Biochemist: Our target is a Micromonosporaceae catechol 2,3-dioxygenase: MAVQLNHTIVHTRDKRRSAQFLVQLLGLAQPTEYGPFLVVHVANDVSLDFVDDPGTIQPQHYAFLVTEKEFDQIFERIKAQGLTYWADPFHRRPGRINTNDGGRGVYWADPDGHNLEIITRPYGG

The starting minibinder is: GVEYEVKELEVIDNPDENFDQILIKAKTEKATAVTFANYDPAAAKKPDGLAWEGVANLRNKKTGKVEWPVIRAKSKEDAVEKTVEALLEFQ

Folding the sequences together gives this model.
């Protein structure tokens, strides 16, 4: 059995806001409750567990592998909501997507400043 | 009234085979609101009947300031009303 990432914790000012923000753009099922967490499941048995944090939120980076069809749908929702988006993780190329590694990629920010990303092909490694 | 301030209102069913979603766009002279809200069958069964949940992007046209209020609603029509209310309060 290989080691697999099972979940990560996302620190947020408002877990309901942040979890809804993510599932609505990505087209995911509604979050479920688990103790202090709102749990968002992705397709590969991984979850993002959103929790309220009254301290300083340190921006993190969360990237999702999606199909080309899913990219089109998600990107249309990003644009429809009027979100700023970038081709790069440092926000130097606004209003653009990238074609790194033969796929497509795009970045945007969640309400707490976490960097979100979708890609259609894994980056080289 | 506050309804006179809303210059544009658009409501779009956003087809996604995984969930039932509505997109609400509203504008005033000062600000915009864009809400995605999704139907949640589990929430629909609760006593308050707030079956639709989402988040609005509220944006001030002059300053670019944004807010992200949670919208909880009994129906699509209620989600529209609450989006407009949030927009008017925000501006």
């Amino acid at each position: 059995m290989a080691v697999q990432l099972n979940h990560t914790i996302v620190h947020t000012r408002d877990k309901r806001r942040s979890a809804q923000f993510l599932v609505q753009l990505l087209g995911l099922a509604q979050p479920t409750e688990y103790g202090p967490f709102l749990v968002v499941h992705v397709a590969n048995d991984v979850s993002l567990d959103f929790v309220d944090d009254p301290g300083t939120i340190q921006p993190q980076h969360y990237a999702f592998l999606v199909t080309e069809k899913e990219f089109d749908q998600i990107f249309e929702r990003i644009k429809a909501q009027g979100l700023t988006y970038w081709a790069d993780p440092f926000h130097r190329r606004p209003g653009r997507i990238n074609t790194n590694d033969g796929g497509r990629g795009v970045y945007w920010a969640d309400p707490d400043g976490h960097n979100l990303e979708i890609i259609t092909r894994p980056y080289g490694g | 009234g506050v309804e006179y301030e809303v210059k544009e209102l658009e409501v779009i069913d956003n087809p996604d085979e995984n969930f039932d979603q509505i997109l609400i766009k509203a504008k005033t002279e000062k600000a915009t609101a864009v809400t995605f809200a999704n139907y949640d069958p589990a929430a629909a069964k609760k006593p308050d009947g707030l079956a639709w949940e989402g988040v609005a992007n509220l944006r001030n046209k002059k300053t670019g300031k944004v807010e992200w209020p949670v919208i909880r609603a009994k129906s699509k029509e209620d989600a529209v009303e609450k989006t407009v209310e949030a927009l008017l309060e925000f501006q």

Where do they meet?

Structural biologist: Mainly along target helices carrying Arg16 to Gln24 and Arg77 to Gln81, and the loop from Gly27 to Gln30. The binder lays its strands across them. All structures and binding effects here are computed, not measured.

Biochemist: What does the binder change p.Phe36Leu do?

Structural biologist: Phe36, in strand 3, rests against target Gln24, Arg77 and Gln81. Predicted binding is about the same, so the starting design remains the current lead. Leucine loses Arg77 and a backbone hydrogen bond to Gln24, but new bonds from other binder residues to Gln81 may compensate.

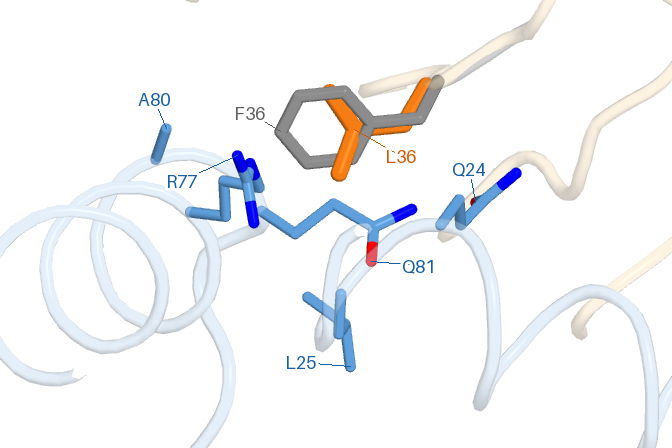
Binder p.Phe36Leu, old side chain gray and new orange, with target Gln24, Arg77 and Gln81 in blue. Here and below, any dashes link polar atoms that lie close in one sampled model; the description keeps to bonds found in a majority of the models.

Biochemist: And p.Asp13Asn?

Structural biologist: This loop aspartate has no lasting target contact. The change is expected to help and is carried forward. Asparagine hydrogen-bonds to the backbone of target Gly27, plausibly because its amide can donate where aspartate cannot. Binder Gln21 and Ala37 also gain bonds to target Gln24.

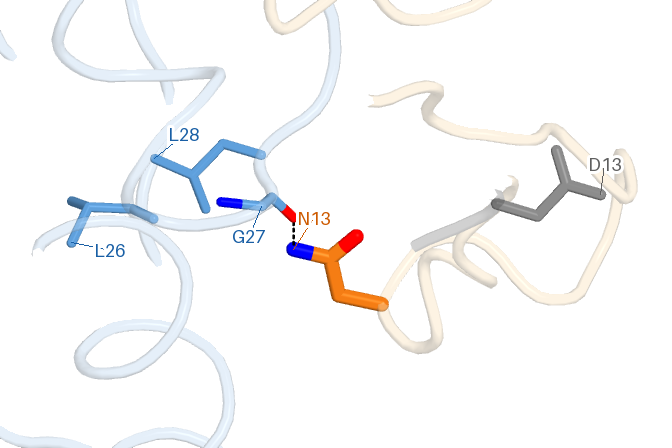
Binder p.Asp13Asn near target Gly27, with the old binder overlaid on the new pose.

Biochemist: What about p.Phe36Ile?

Structural biologist: Phe36 now touches target Gln24, Arg77, Ala80 and Gln81. Isoleucine makes a poorer predicted binder. It misses Ala80, and binder Gln21, Ala37 and Asn38 lose bonds to Gln24. Since leucine is tolerated in the starting design, branching near the backbone may be the problem.

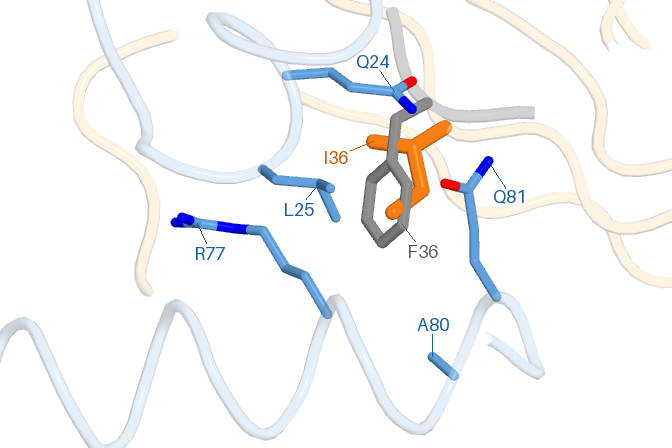
Binder p.Phe36Ile with target Gln24, Arg77, Ala80 and Gln81.

Biochemist: Suppose p.Phe36Leu comes with p.Gly54Ser?

Structural biologist: Phe36 covers that same patch, while Gly54 in strand 4 grazes target Gln20 and Gln24. Together they are expected to hurt. Serine adds little contact, leucine misses target Ala80, and the hydrogen-bond network around Gln24 thins. The lead differs from the first step's, so serine cannot be singled out.

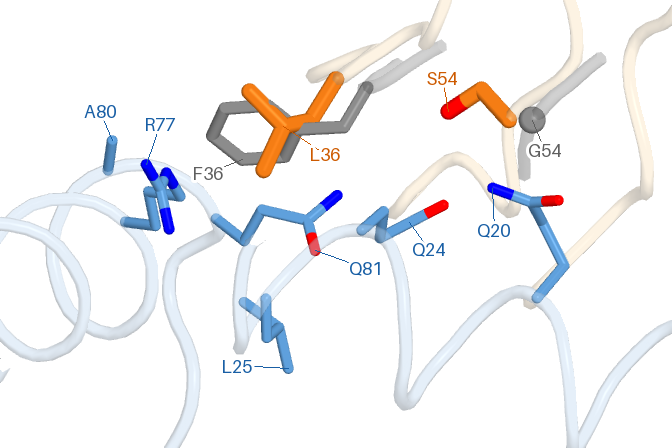
Binder p.Phe36Leu and p.Gly54Ser with target Gln20, Gln24 and Ala80.

Biochemist: How does p.Arg72His fare?

Structural biologist: Arg72, in strand 6, has no consistent target partner. The change is predicted to destabilize the complex greatly. Histidine has none either, and although bonds to target Gln24 disappear elsewhere, the local contacts don't explain the effect.

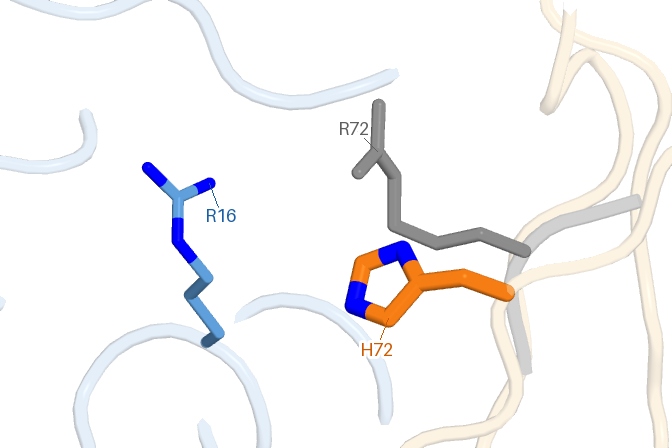
Binder p.Arg72His with target Arg16.

Biochemist: And p.Phe19Tyr?

Structural biologist: Phe19, in strand 2, leans on target Ala29. Adding the hydroxyl is expected to hurt. Tyrosine instead contacts target Gly27 and bonds to its backbone, while bonds to target Gln24 are lost. The new bond may cost more in overall fit than it returns.

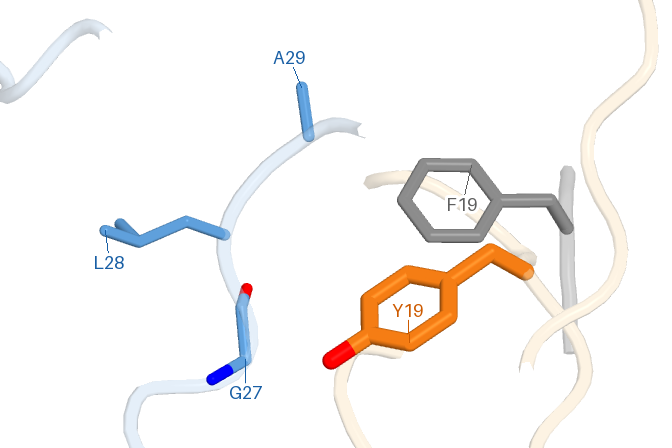
Binder p.Phe19Tyr with target Gly27, Leu28 and Ala29.

Biochemist: What of p.Phe36Asn with p.Asn38Tyr?

Structural biologist: Phe36 spans the target helices, and Asn38, on the same strand, hydrogen-bonds to target Gln24, Gln30 and the Leu28 backbone. This is a far poorer predicted binder. No reliable binding arrangement emerges, so lost hydrophobic packing and crowding by tyrosine are only guesses.

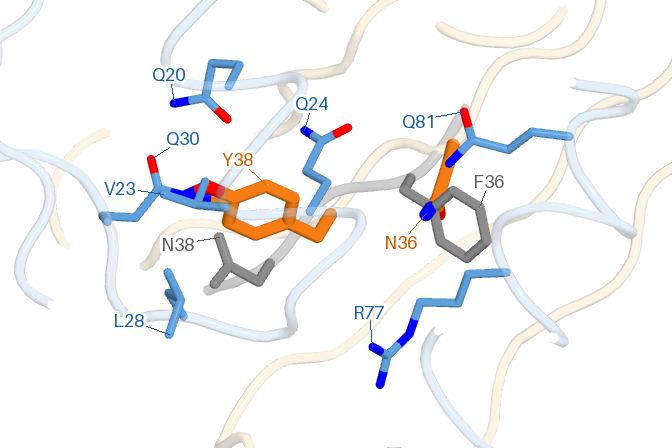
Binder p.Phe36Asn and p.Asn38Tyr with target Gln24, Gln30 and Arg77.

Biochemist: What happens with p.Gln21Ile?

Structural biologist: From strand 2, Gln21 bonds to target Arg77 and to both side chain and backbone of target Gln24. Replacing it is predicted to destabilize the complex. Isoleucine holds no contact, probably because a hydrocarbon side chain cannot form the amide's hydrogen bonds.

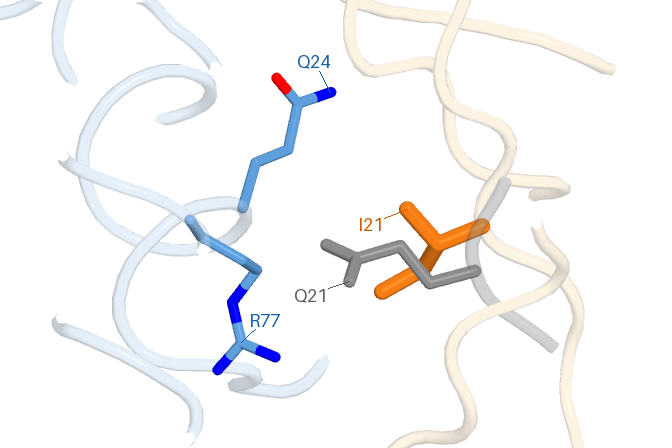
Binder p.Gln21Ile with target Gln24 and Arg77.

Biochemist: And p.Asp40Asn?

Structural biologist: Asp40 lies in a loop against target Gln30. This step is expected to hurt. Asparagine keeps that contact, though bonds to target Gln24 drop away elsewhere. The charge may matter, but the contacts don't show how.

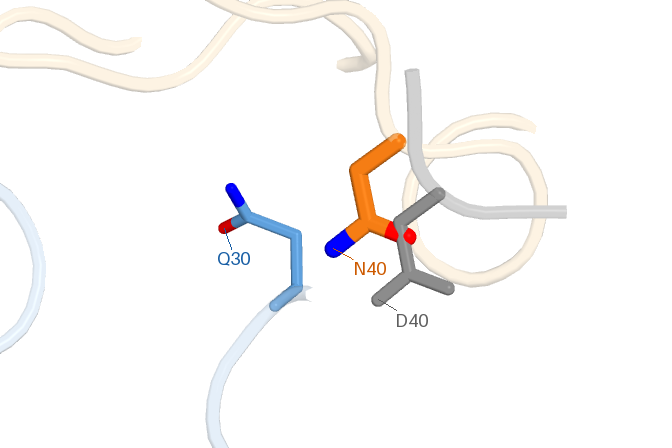
Binder p.Asp40Asn with target Gln30.

Biochemist: How about p.Ala37Ile?

Structural biologist: Ala37, in strand 3, bonds through its backbone to target Gln24. The variant is a poorer predicted binder. That bond goes, along with those from binder Asn38 to target Gln24 and Gln30, suggesting the extra bulk disturbs how the strand sits.

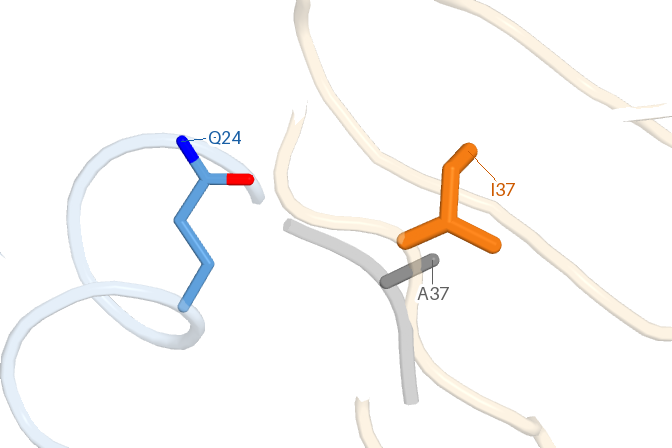
Binder p.Ala37Ile with target Gln24.

Biochemist: Next door, what does p.Asn38Ser do?

Structural biologist: Asn38 links target Gln24, Gln30 and the Leu28 backbone. Serine is predicted to stabilize the complex and joins the current lead. It keeps the bonds to the glutamines and releases Leu28. Its shorter reach may let the binder settle differently, since binder Leu9 and Glu10 now meet target Arg77.

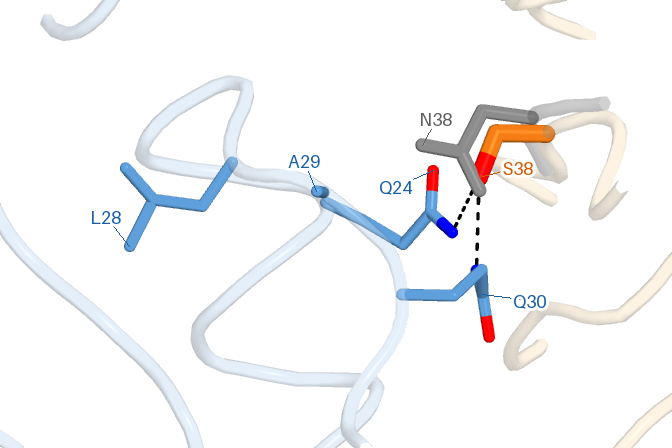
Binder p.Asn38Ser with target Gln24, Leu28 and Gln30.

Biochemist: And p.Leu9Ser with p.Ile12Glu?

Structural biologist: Leu9, in strand 1, touches target Arg77, and the loop residue Ile12 touches target Gly27, Glu70, Gln73, Ile74 and Arg77. The pair gives a better predicted binder, and both are kept. Serine has no persistent contact, but glutamate forms a salt bridge with target Lys69. Charge pairing may outweigh the lost packing on this largely polar surface, though neither change is tested alone.

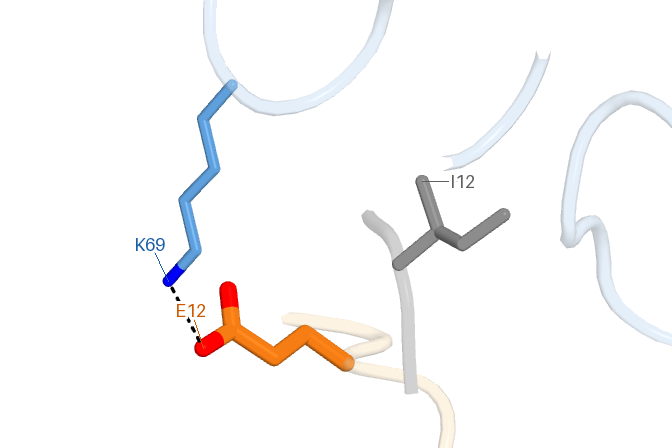
Binder p.Ile12Glu with target Lys69, the old binder overlaid on the new pose.

Biochemist: What about p.Val11Pro with p.Asp40Gln?

Structural biologist: Val11, in strand 1, now rests on target Gly27, and Asp40 on target Gln30. These changes are expected to hurt badly. Glutamine gains a bond to Gln30, but proline loses Gly27, the binder shifts, and its Gln21 loses bonds. Proline, lacking a backbone amide hydrogen, may distort the strand, though either change could be responsible.

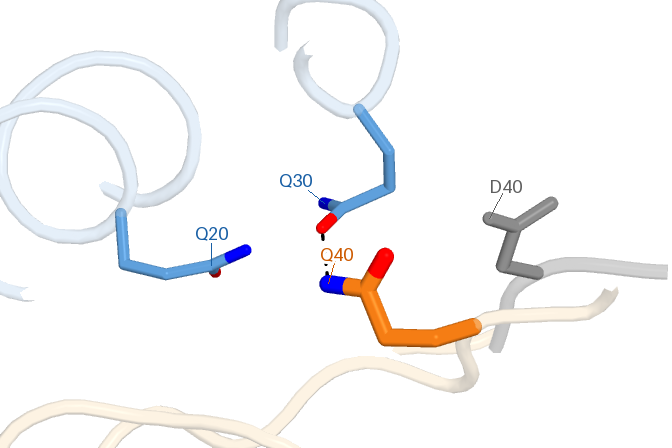
Binder p.Asp40Gln with target Gln20 and Gln30.

Biochemist: And p.Gln21Arg with p.Glu53Leu?

Structural biologist: Gln21 bonds to target Gln24 and Arg77. Glu53, in strand 4, forms a salt bridge with target Arg16, touches Gln20 and bonds through its backbone to Gln24. The combination is predicted to destabilize the complex severely. Arginine brings positive charge beside Arg77, while leucine keeps backbone bonding but loses the salt bridge. Both plausibly clash with this site's basic character.

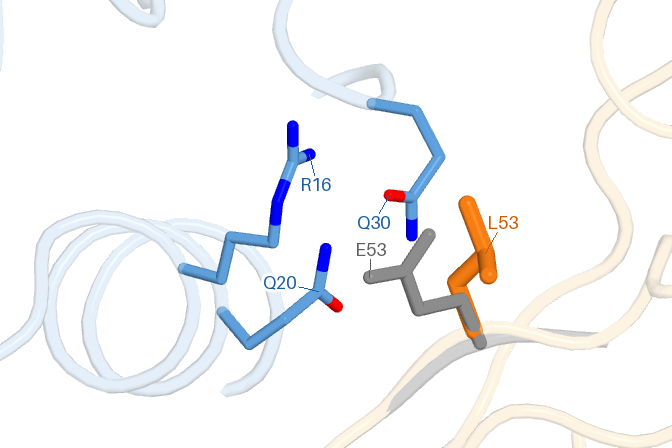
Binder p.Glu53Leu with target Arg16, Gln20 and Gln30.

Biochemist: How do p.Glu12Asp and p.Gln21Trp fare together?

Structural biologist: Glu12 pairs with target Lys69, and Gln21 with target Gln24 and Arg77. The result is a much poorer predicted binder. Neither replacement maintains contact. Aspartate may be too short, and tryptophan too bulky for the amide's place.

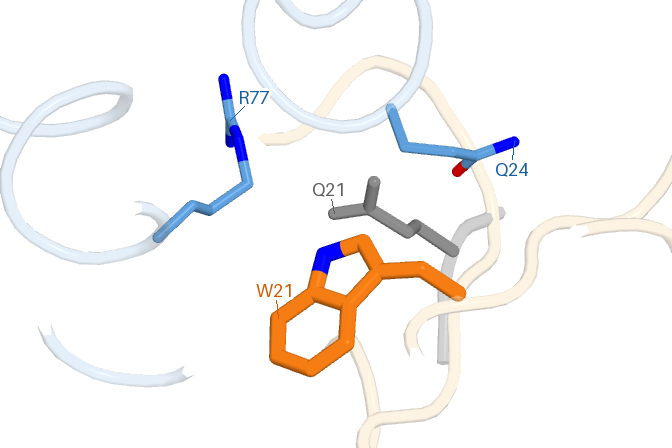
Binder p.Gln21Trp with target Gln24 and Arg77.

Biochemist: What of p.Phe19Glu with p.Glu53Tyr?

Structural biologist: Phe19 now covers target Leu28 and Ala29, while Glu53 meets target Arg16, Gln20 and Gln24. This step is expected to hurt greatly. The new glutamate only brushes target Gln30, and tyrosine lies against Arg16 and Gln20 without a salt bridge. Lost hydrophobic cover and lost charge pairing may both contribute.

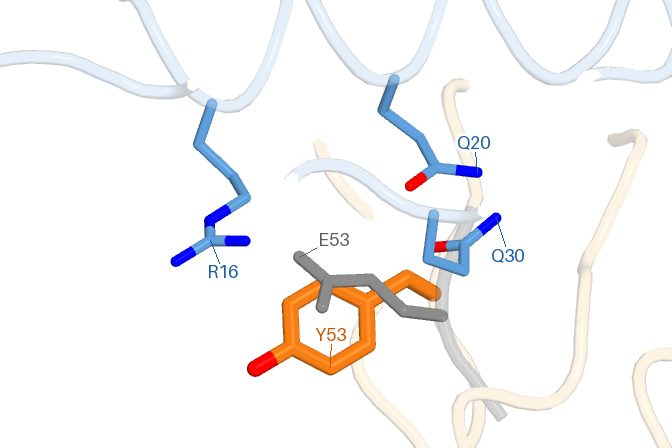
Binder p.Glu53Tyr with target Arg16, Gln20 and Gln30.

Biochemist: And p.Glu53Gln with p.Trp68Leu?

Structural biologist: Glu53 pairs with target Arg16, and the loop residue Trp68 nestles among target Arg17, Phe21, Gln81, Leu83 and Pro111. The pair is predicted to destabilize the complex. Glutamine loses the salt bridge and leucine reaches only Pro111, probably being too small. Their separate costs are unknown.

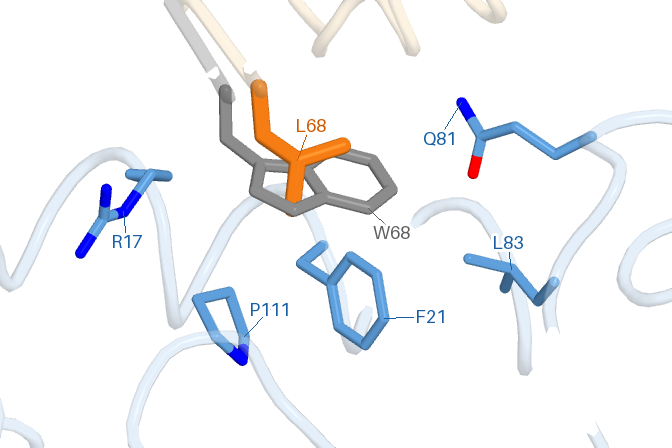
Binder p.Trp68Leu with target Arg17, Phe21, Gln81, Leu83 and Pro111.

Biochemist: Which design comes out best?

Structural biologist: The one carrying p.Leu9Ser, p.Ile12Glu, p.Asp13Asn and p.Asn38Ser, a far better predicted binder than the start: GVEYEVKESEVENNPDENFDQILIKAKTEKATAVTFASYDPAAAKKPDGLAWEGVANLRNKKTGKVEWPVIRAKSKEDAVEKTVEALLEFQ

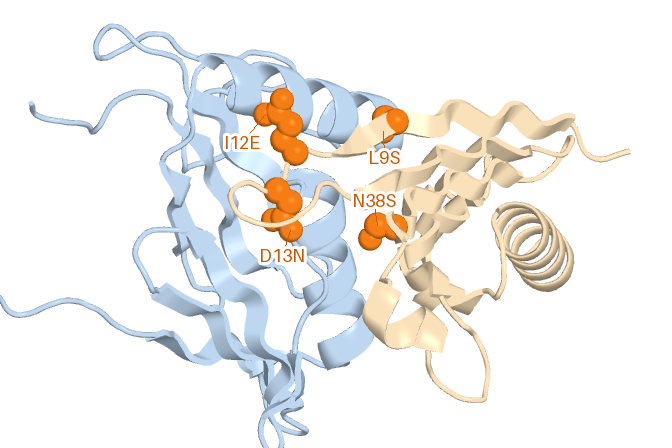
The final complex, target pale blue and binder pale orange, with changed side chains as orange spheres.

Biochemist: So what does this target want?

Structural biologist: The predictions favor a hydrogen-bond network around target Gln24, supplied by an amide at binder position 21 and a small hydroxyl at 38. Many poorer variants lose part of it, even through changes elsewhere. They also favor asparagine over aspartate at binder position 13 and, judging from paired changes, glutamates at 12 and 53 facing target Lys69 and Arg16.

Binder Phe19, Phe36 and Trp68 provide the surrounding packing, although leucine at 36 is tolerated in the starting design. The predictions argue against positive charge near target Arg77, hydrophobic groups at binder position 21, bulk at 37 and possibly proline in strand 1. They also favor keeping binder Asp40 and Arg72, whose contacts don't reveal why.